Our target was the large ribosomal subunit protein mL53 from Oomycota, a component of the mitochondrial ribosome. The site combined a helix near the start of its sequence, a largely acidic helix near the end, and the tail beyond that.

Here is the target sequence, possibly one domain of the protein: MAARDVIRFLKKAEISFSSFDSRATGACEFYRQLNATKTKKVNPKCEVVYNVAVHGKSDPLIKLTFINDKQEKYHVPGRDVRDIFNDIEYHCSQIESDLEAQGKSMD

And here is the starting binder, a nanobody: EVQLVESGGGLVQPGGSLRLSCAASGFTVSLRYLSWVRQAPGKGLEWIGRIDSDGDTDYNPSLKSLVTISRDNSKNTLYLQMNSLRAEDTATYYCARARITTKGLAYWGQGTTVTVSS

This is the structural model for those sequences.
Amino acid sequence: MAARDVIRFLKKAEISFSSFDSRATGACEFYRQLNATKTKKVNPKCEVVYNVAVHGKSDPLIKLTFINDKQEKYHVPGRDVRDIFNDIEYHCSQIESDLEAQGKSMD
Amino acid sequence: EVQLVESGGGLVQPGGSLRLSCAASGFTVSLRYLSWVRQAPGKGLEWIGRIDSDGDTDYNPSLKSLVTISRDNSKNTLYLQMNSLRAEDTATYYCARARITTKGLAYWGQGTTVTVSS
């Protein structure tokens, strides 16, 4: 899934990492893609936040609040951005299936 | 509730043209991938084409010269223009909305029947 697809399922995305952490490249790229103007136009209600992590204490972390109000945490040290999106797709697919079962749309 | 309602089908002579409509409710057509699919009597489903959220279209290569997909965002409506119709184009025509996660088709209309006959 692309960032423009994922943002449709989110109320909030909090991405936490230290700029000094060499393992944060995937988290940083995830934030950059979600925070892009074109992506935010798809779901302007979704809050996308970068939190500066304390140097040397924390793994890169992505915390998502989905449109069904469930929250998920993804610890992503050294993870490629494509793998990060693939992990999130699992939860997005479950949300979409639940909406289909009810005849509803997130639009 | 998501709904798709096709209309504009009927009897048309060979060589004729027809425009089908798909009125959508419960979602915004310009935010989604939408497809036209048809089913001839006694046959399987045949994909005709799709329009994406940017308005770009993609067509079944065997039908590309005969069909045009468009939409009117102000009416929340999808269109299928068909030209040079032949007897083998006799079918029930459906519009359907793609899933975001898998891109497979999920919400289907009831269909509108096109009969091409002398």

All the structures and outcomes you will meet were computed, not measured. Residues are numbered sequentially along each chain, not by an antibody scheme.

In the starting model, the binder's CDR3 loop laid Arg99, Ile100 and Thr101 across the helices, while CDR1 reached the target's Arg4, Arg8 and tail. Each variant was built on and compared with the best design so far, which I'll call the baseline.

## Variant 1: Leu31Lys/Tyr33Pro

Due to Leu31Lys/Tyr33Pro, the predicted interaction was severely undermined. In CDR1, the Leu31 backbone had hydrogen-bonded to target Arg8, and Tyr33 to target Arg4. The variant could not be placed reliably. Lysine may have been repelled by those arginines, or proline may have distorted the loop.

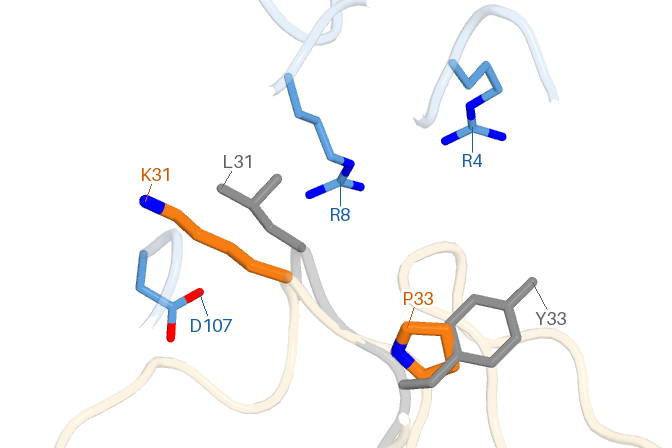
Leu31Lys/Tyr33Pro with target Arg4, Arg8 and Asp107, showing old side chains in gray, new ones in orange and target residues in blue. Dashes in these pictures mark polar contacts in a single prediction; the text follows the consensus of the predictions, so the two can differ.

## Variant 2: Phe27Arg

Binding was modelled for Phe27Arg, which hurt it badly. This CDR1 ring had rested against target Asp107, and with arginine no dependable binding mode emerged. You might expect arginine to suit an aspartate, but the ring perhaps also supported the loop's shape.

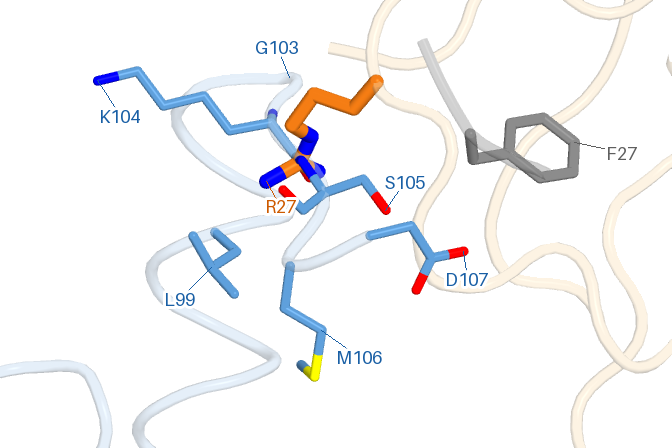
Phe27Arg laid onto the earlier design's pose, with target Ser105, Met106 and Asp107.

## Variant 3: Ile100Asp

Given Ile100Asp, the model expected greatly diminished binding. Ile100 had nestled among target Asp5, Arg8, Phe9 and Met106, its backbone hydrogen-bonded to target Glu96. Aspartate left the docking uncertain, plausibly because it brought negative charge into a partly greasy pocket flanked by acids.

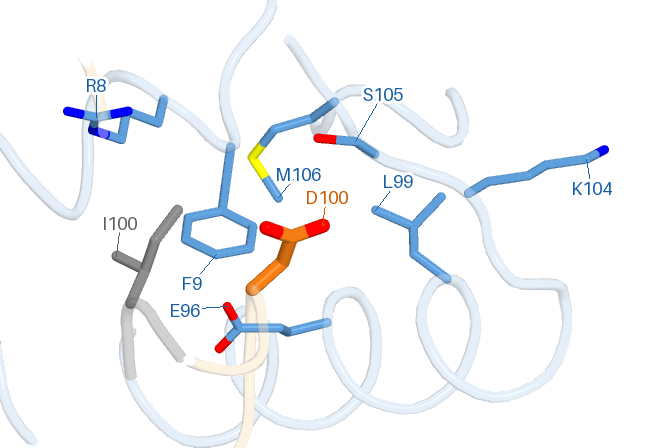
Ile100Asp laid onto the earlier design's pose, with target Arg8, Phe9, Glu96 and Met106.

## Variant 4: Gly104Glu

With Gly104Glu, the computed interaction was reinforced, and this became the baseline. Neither residue at this CDR3 position touched the target consistently. Elsewhere, binder Arg99 gained hydrogen bonds to target Ser93 and Ser97, while binder Phe27 lost its packing against target Asp107. Replacing a flexible glycine may have steadied the loop.

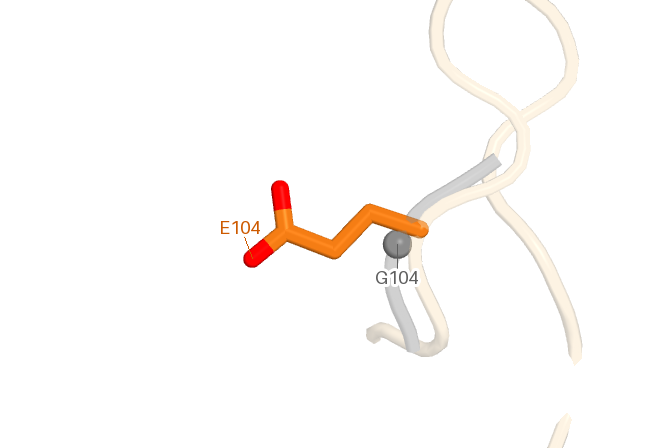
Gly104Glu, with no target residue near enough to draw.

## Variant 5: Asp54Thr/Ile100Tyr

When evaluated, Asp54Thr/Ile100Tyr hurt predicted binding severely. Asp54, in CDR2, had only grazed target Arg4, whereas Ile100 had occupied the pocket by target Phe9 and Met106. No convincing complex formed. Tyrosine may have been too bulky, though either mutation could have contributed.

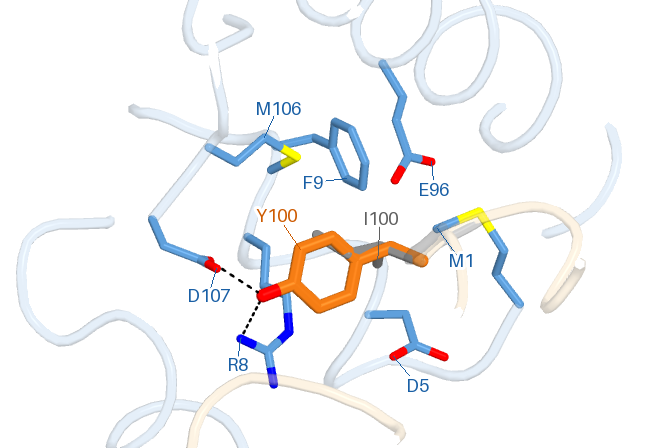
Ile100Tyr with target Asp5, Arg8, Phe9 and Met106.

## Variant 6: Thr101Ile

Given Thr101Ile, expected binding was essentially unaltered, so the baseline stayed. Isoleucine kept threonine's contacts with target Phe9, Cys92 and Ser93 and the backbone hydrogen bond to Glu96. It reached target Glu89 but gave up Met1 and the other Glu96 contacts, and binder Arg99 lost its bonds to the serines. New packing may have offset the lost hydrogen bonds.

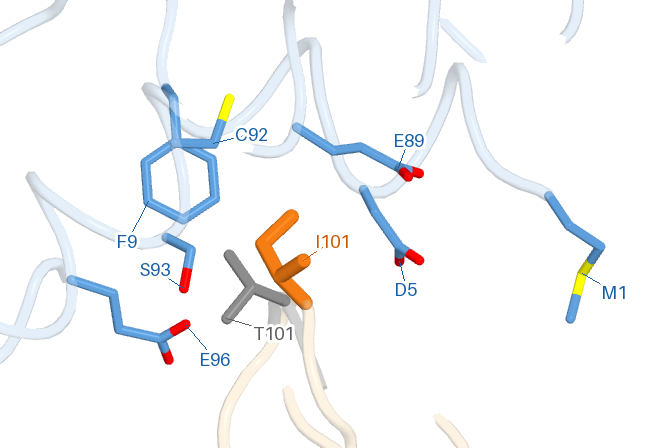
Thr101Ile with target Phe9, Glu89, Cys92, Ser93 and Glu96.

## Variant 7: Ile100Leu/Thr101Leu

Due to Ile100Leu/Thr101Leu, the modelled interaction was greatly weakened. The original pair had spanned both target helices and bonded to Glu96, but the leucines found no reliable fit. Isoleucine and threonine branch close to the backbone and leucine does not, so shape may have mattered as much as greasiness.

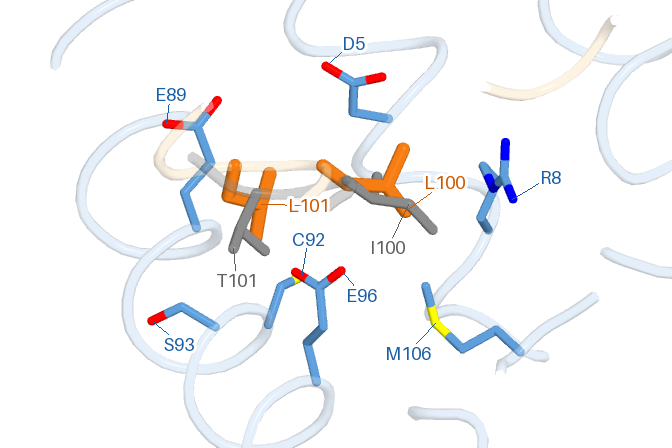
Ile100Leu/Thr101Leu with target Arg8, Cys92, Glu96 and Met106.

## Variant 8: Asp52Glu

Binding was computed for Asp52Glu, which hurt it. Neither acid at this CDR2 position made a lasting contact with the target, so the contacts don't explain the loss.

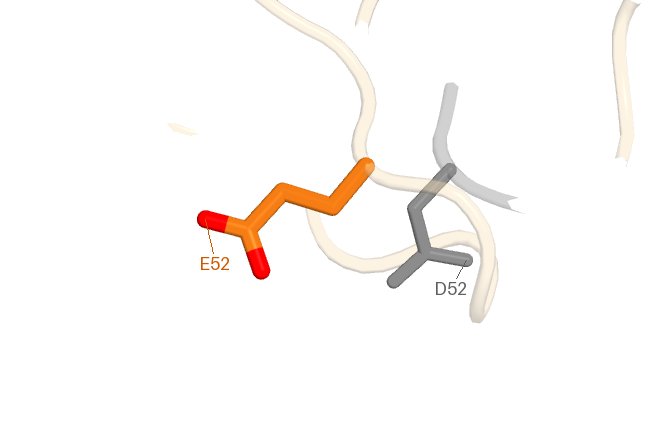
Asp52Glu, with no target residue within drawing range.

## Variant 9: Phe27Trp/Arg32Met

Given Phe27Trp/Arg32Met, the model expected much poorer binding. Phe27 had only brushed the target's tail, while Arg32 had hydrogen-bonded to target Ser105 and formed a salt bridge with Asp107, despite lying near the like-charged target Arg8. The variant's placement was uncertain, and the larger ring's effect could not be separated from the lost arginine's.

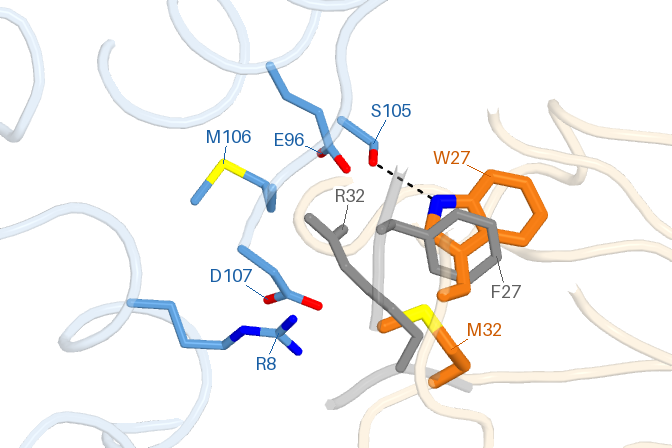
Phe27Trp/Arg32Met with target Arg8, Ser105 and Asp107.

## Variant 10: Ala98Ser/Lys103Gly

With Ala98Ser/Lys103Gly, the predicted interaction was badly undermined. In CDR3, Ala98 had made no persistent target contact, but Lys103 had formed a salt bridge with target Asp5. No clear docking remained, perhaps because glycine removed that charge and loosened the loop, although serine may have contributed.

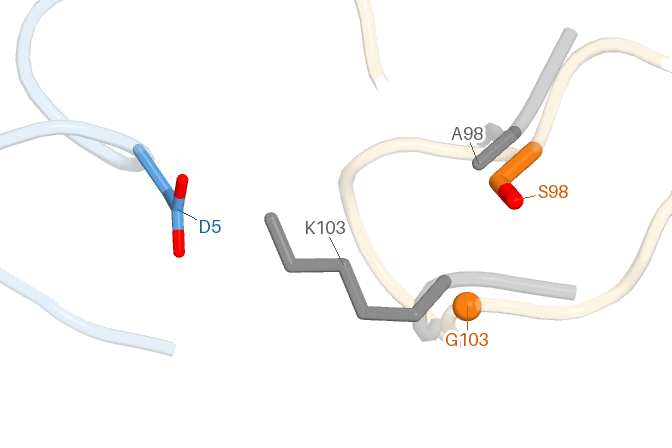
Ala98Ser/Lys103Gly with target Asp5.

## Variant 11: Lys103Ile

Binding was modelled for Lys103Ile, which hurt it severely. Isoleucine could not replace the salt bridge to target Asp5, and the binder had no dependable position. Here the lysine was changed alone, which suggested that its charge pairing mattered.

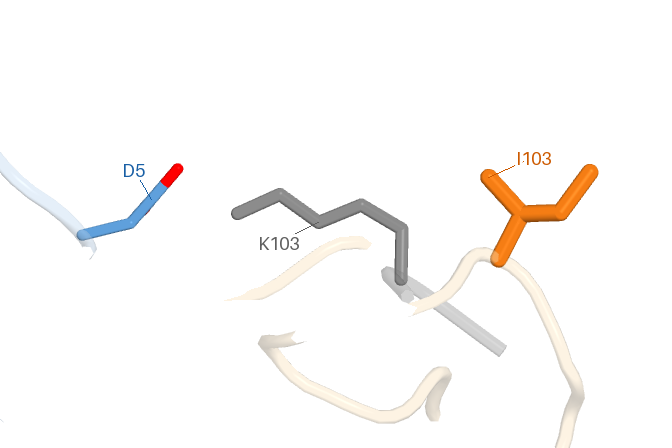
Lys103Ile with target Asp5.

## Variant 12: Ser53Trp/Ile100Lys

Given Ser53Trp/Ile100Lys, expected binding was sharply diminished. Ser53, in CDR2, had just reached target Arg4, and Ile100 had lain against target Phe9 and Met106. The new complex was poorly defined. Burying lysine could have been costly, and tryptophan could have crowded the edge of the site.

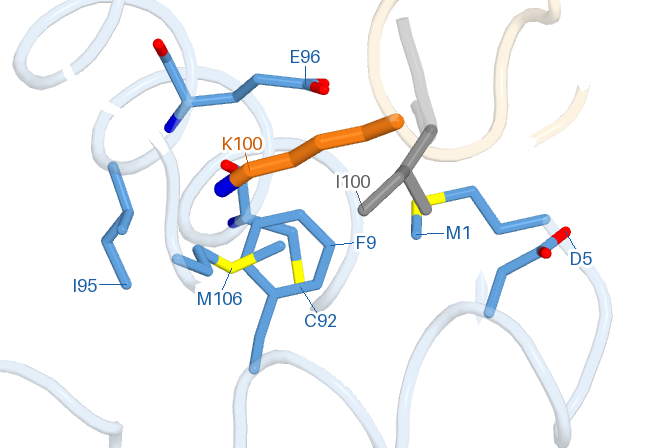
Ile100Lys laid onto the earlier design's pose, with target Asp5, Phe9, Glu96 and Met106.

## Variant 13: Ala98Ser

Due to Ala98Ser alone, the computed interaction was undermined, though less than when paired with Lys103Gly. Neither alanine nor serine held a steady target contact, and binder Phe27 even regained its packing against target Asp107. The contacts leave this result unexplained.

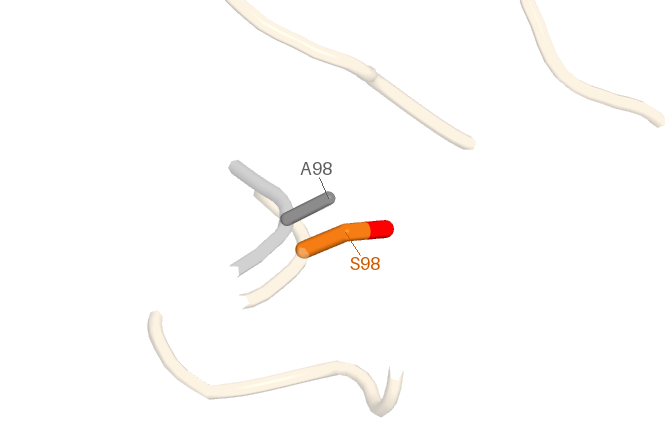
Ala98Ser, with no target residue close enough to show.

## Variant 14: Arg99Asp

When evaluated, Arg99Asp greatly hurt predicted binding. Arg99 had formed salt bridges with target Glu96 and Glu100 and hydrogen bonds with Ser93 and Ser97. Aspartate gave no trustworthy arrangement, probably because a short, negative side chain now faced an acidic helix.

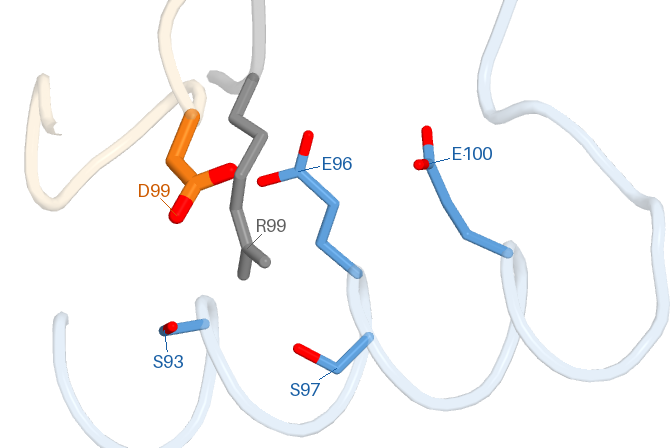
Arg99Asp with target Ser93, Glu96, Ser97 and Glu100.

## Variant 15: Thr28Asn/Thr101Gln

Given Thr28Asn/Thr101Gln, the model expected far weaker binding. The backbone of Thr28, in CDR1, had hydrogen-bonded to target Asp107, and Thr101 had fitted against target Phe9, Cys92 and Ser93. The variant could not be docked with confidence. Glutamine may have been too long for that space, but it was not tested alone.

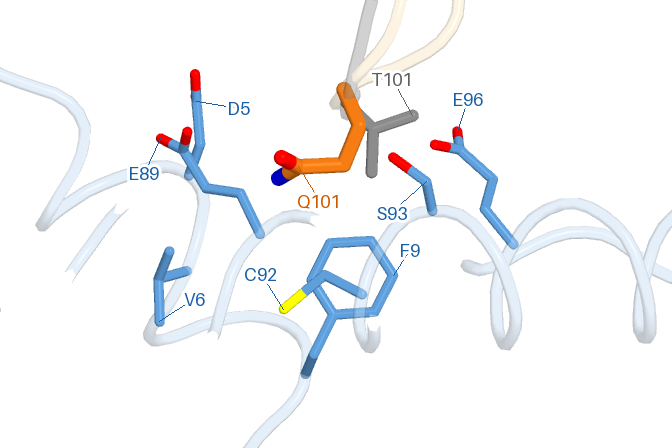
Thr101Gln with target Phe9, Cys92, Ser93 and Glu96.

## Variant 16: Arg32Phe

Due to Arg32Phe, the predicted interaction was reinforced, and the mutation joined Gly104Glu in the baseline. Arginine's bonds to target Ser105 and Asp107 gave way to glancing contacts with those residues, Arg8 and Met106. In the binder's framework, Val2 gained packing against target Gly103.

Relieving repulsion from target Arg8 may have outweighed the lost salt bridge. Methionine would have removed that charge too, but it had come with Phe27Trp, which could have masked any benefit.

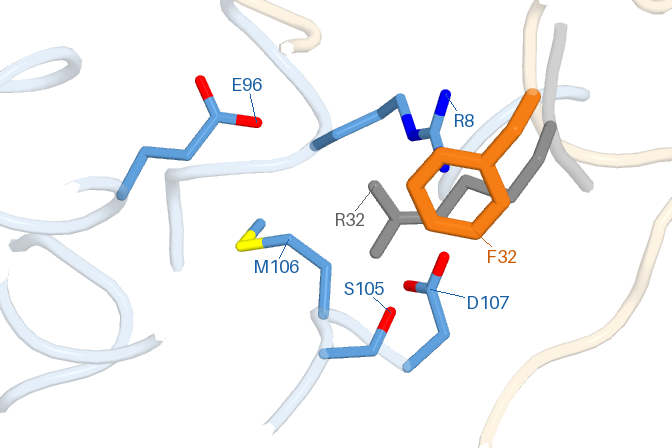
Arg32Phe with target Arg8, Ser105, Met106 and Asp107.

## Variant 17: Phe32Trp/Ser53Thr

Binding was computed for Phe32Trp/Ser53Thr, which helped it, and both mutations entered the baseline. Where phenylalanine had skimmed the tail, tryptophan pressed against target Met106 and Asp107 and hydrogen-bonded to Asp107, as its larger ring and NH group allow. Thr53 turned a faint contact with target Arg4 into a hydrogen bond, while binder Thr101 lost its packing against target Glu96. Either mutation, or both, could have supplied the gain.

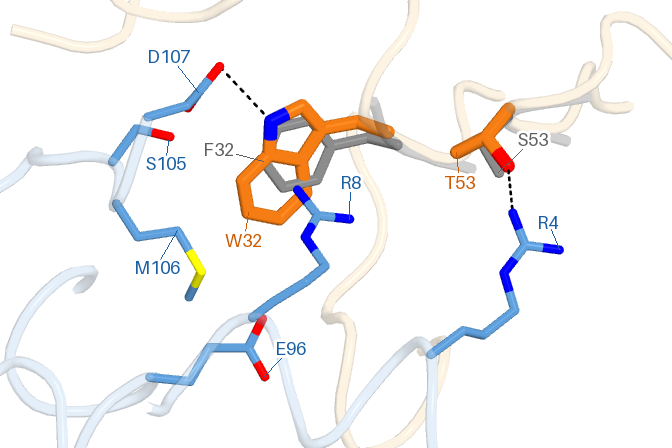
Phe32Trp/Ser53Thr with target Arg4, Met106 and Asp107.

## Variant 18: Thr101Ile

Given Thr101Ile on this newer baseline, expected binding was about unaltered, and threonine stayed. Isoleucine kept target Phe9 and Cys92 and added Glu89, but lost Met1, Ser93 and the hydrogen bonds to Glu96. Binder Ile100 gained packing against target Glu96, while Thr53 and Arg99 lost polar contacts. Packing again seemed to compensate.

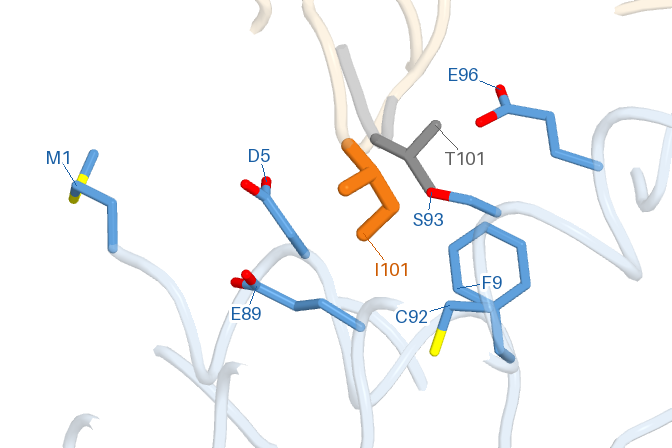
Thr101Ile with target Phe9, Glu89, Cys92 and Glu96.

## The resulting design

The best design overall was variant 17, which carried Arg32Trp/Ser53Thr/Gly104Glu relative to the start. It was predicted to bind far better than the starting nanobody, with a confidently modelled interface.

Here is its sequence: EVQLVESGGGLVQPGGSLRLSCAASGFTVSLWYLSWVRQAPGKGLEWIGRIDTDGDTDYNPSLKSLVTISRDNSKNTLYLQMNSLRAEDTATYYCARARITTKELAYWGQGTTVTVSS

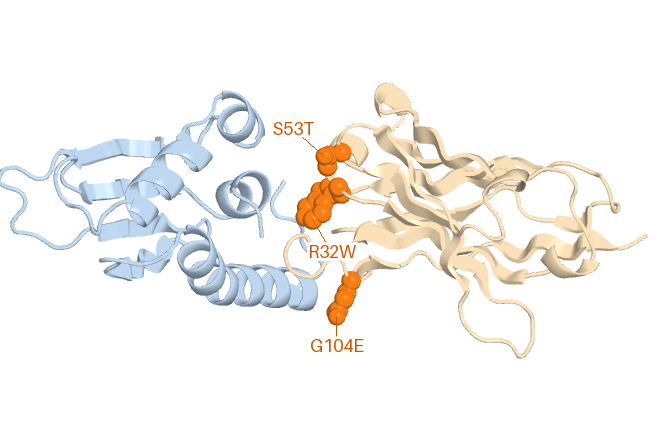
The whole final complex, with the target pale blue, the binder pale orange and side chains that differ from the start as orange spheres.

So what did this target want from a binder? The predictions favored an interface carried by CDR3: positive Arg99 facing target Glu96 and Glu100, positive Lys103 facing target Asp5, and branched, hydrophobic Ile100 against target Phe9 and Met106. At binder position 101, threonine and isoleucine served about equally. Around that core, they favored an uncharged aromatic at binder position 32 against the tail, best as tryptophan alongside Thr53 bonding to target Arg4, and glutamate over glycine at binder position 104.

They argued against an acid at binder position 99 or 100, against losing Lys103, and against arginine in place of Phe27. Other replacements for Ile100, and leucine or glutamine at 101, fared poorly too, though they were tried only in pairs. And with Asp52 and Ala98, the predictions favored leaving the binder alone, since even mild changes without steady target contact carried a cost.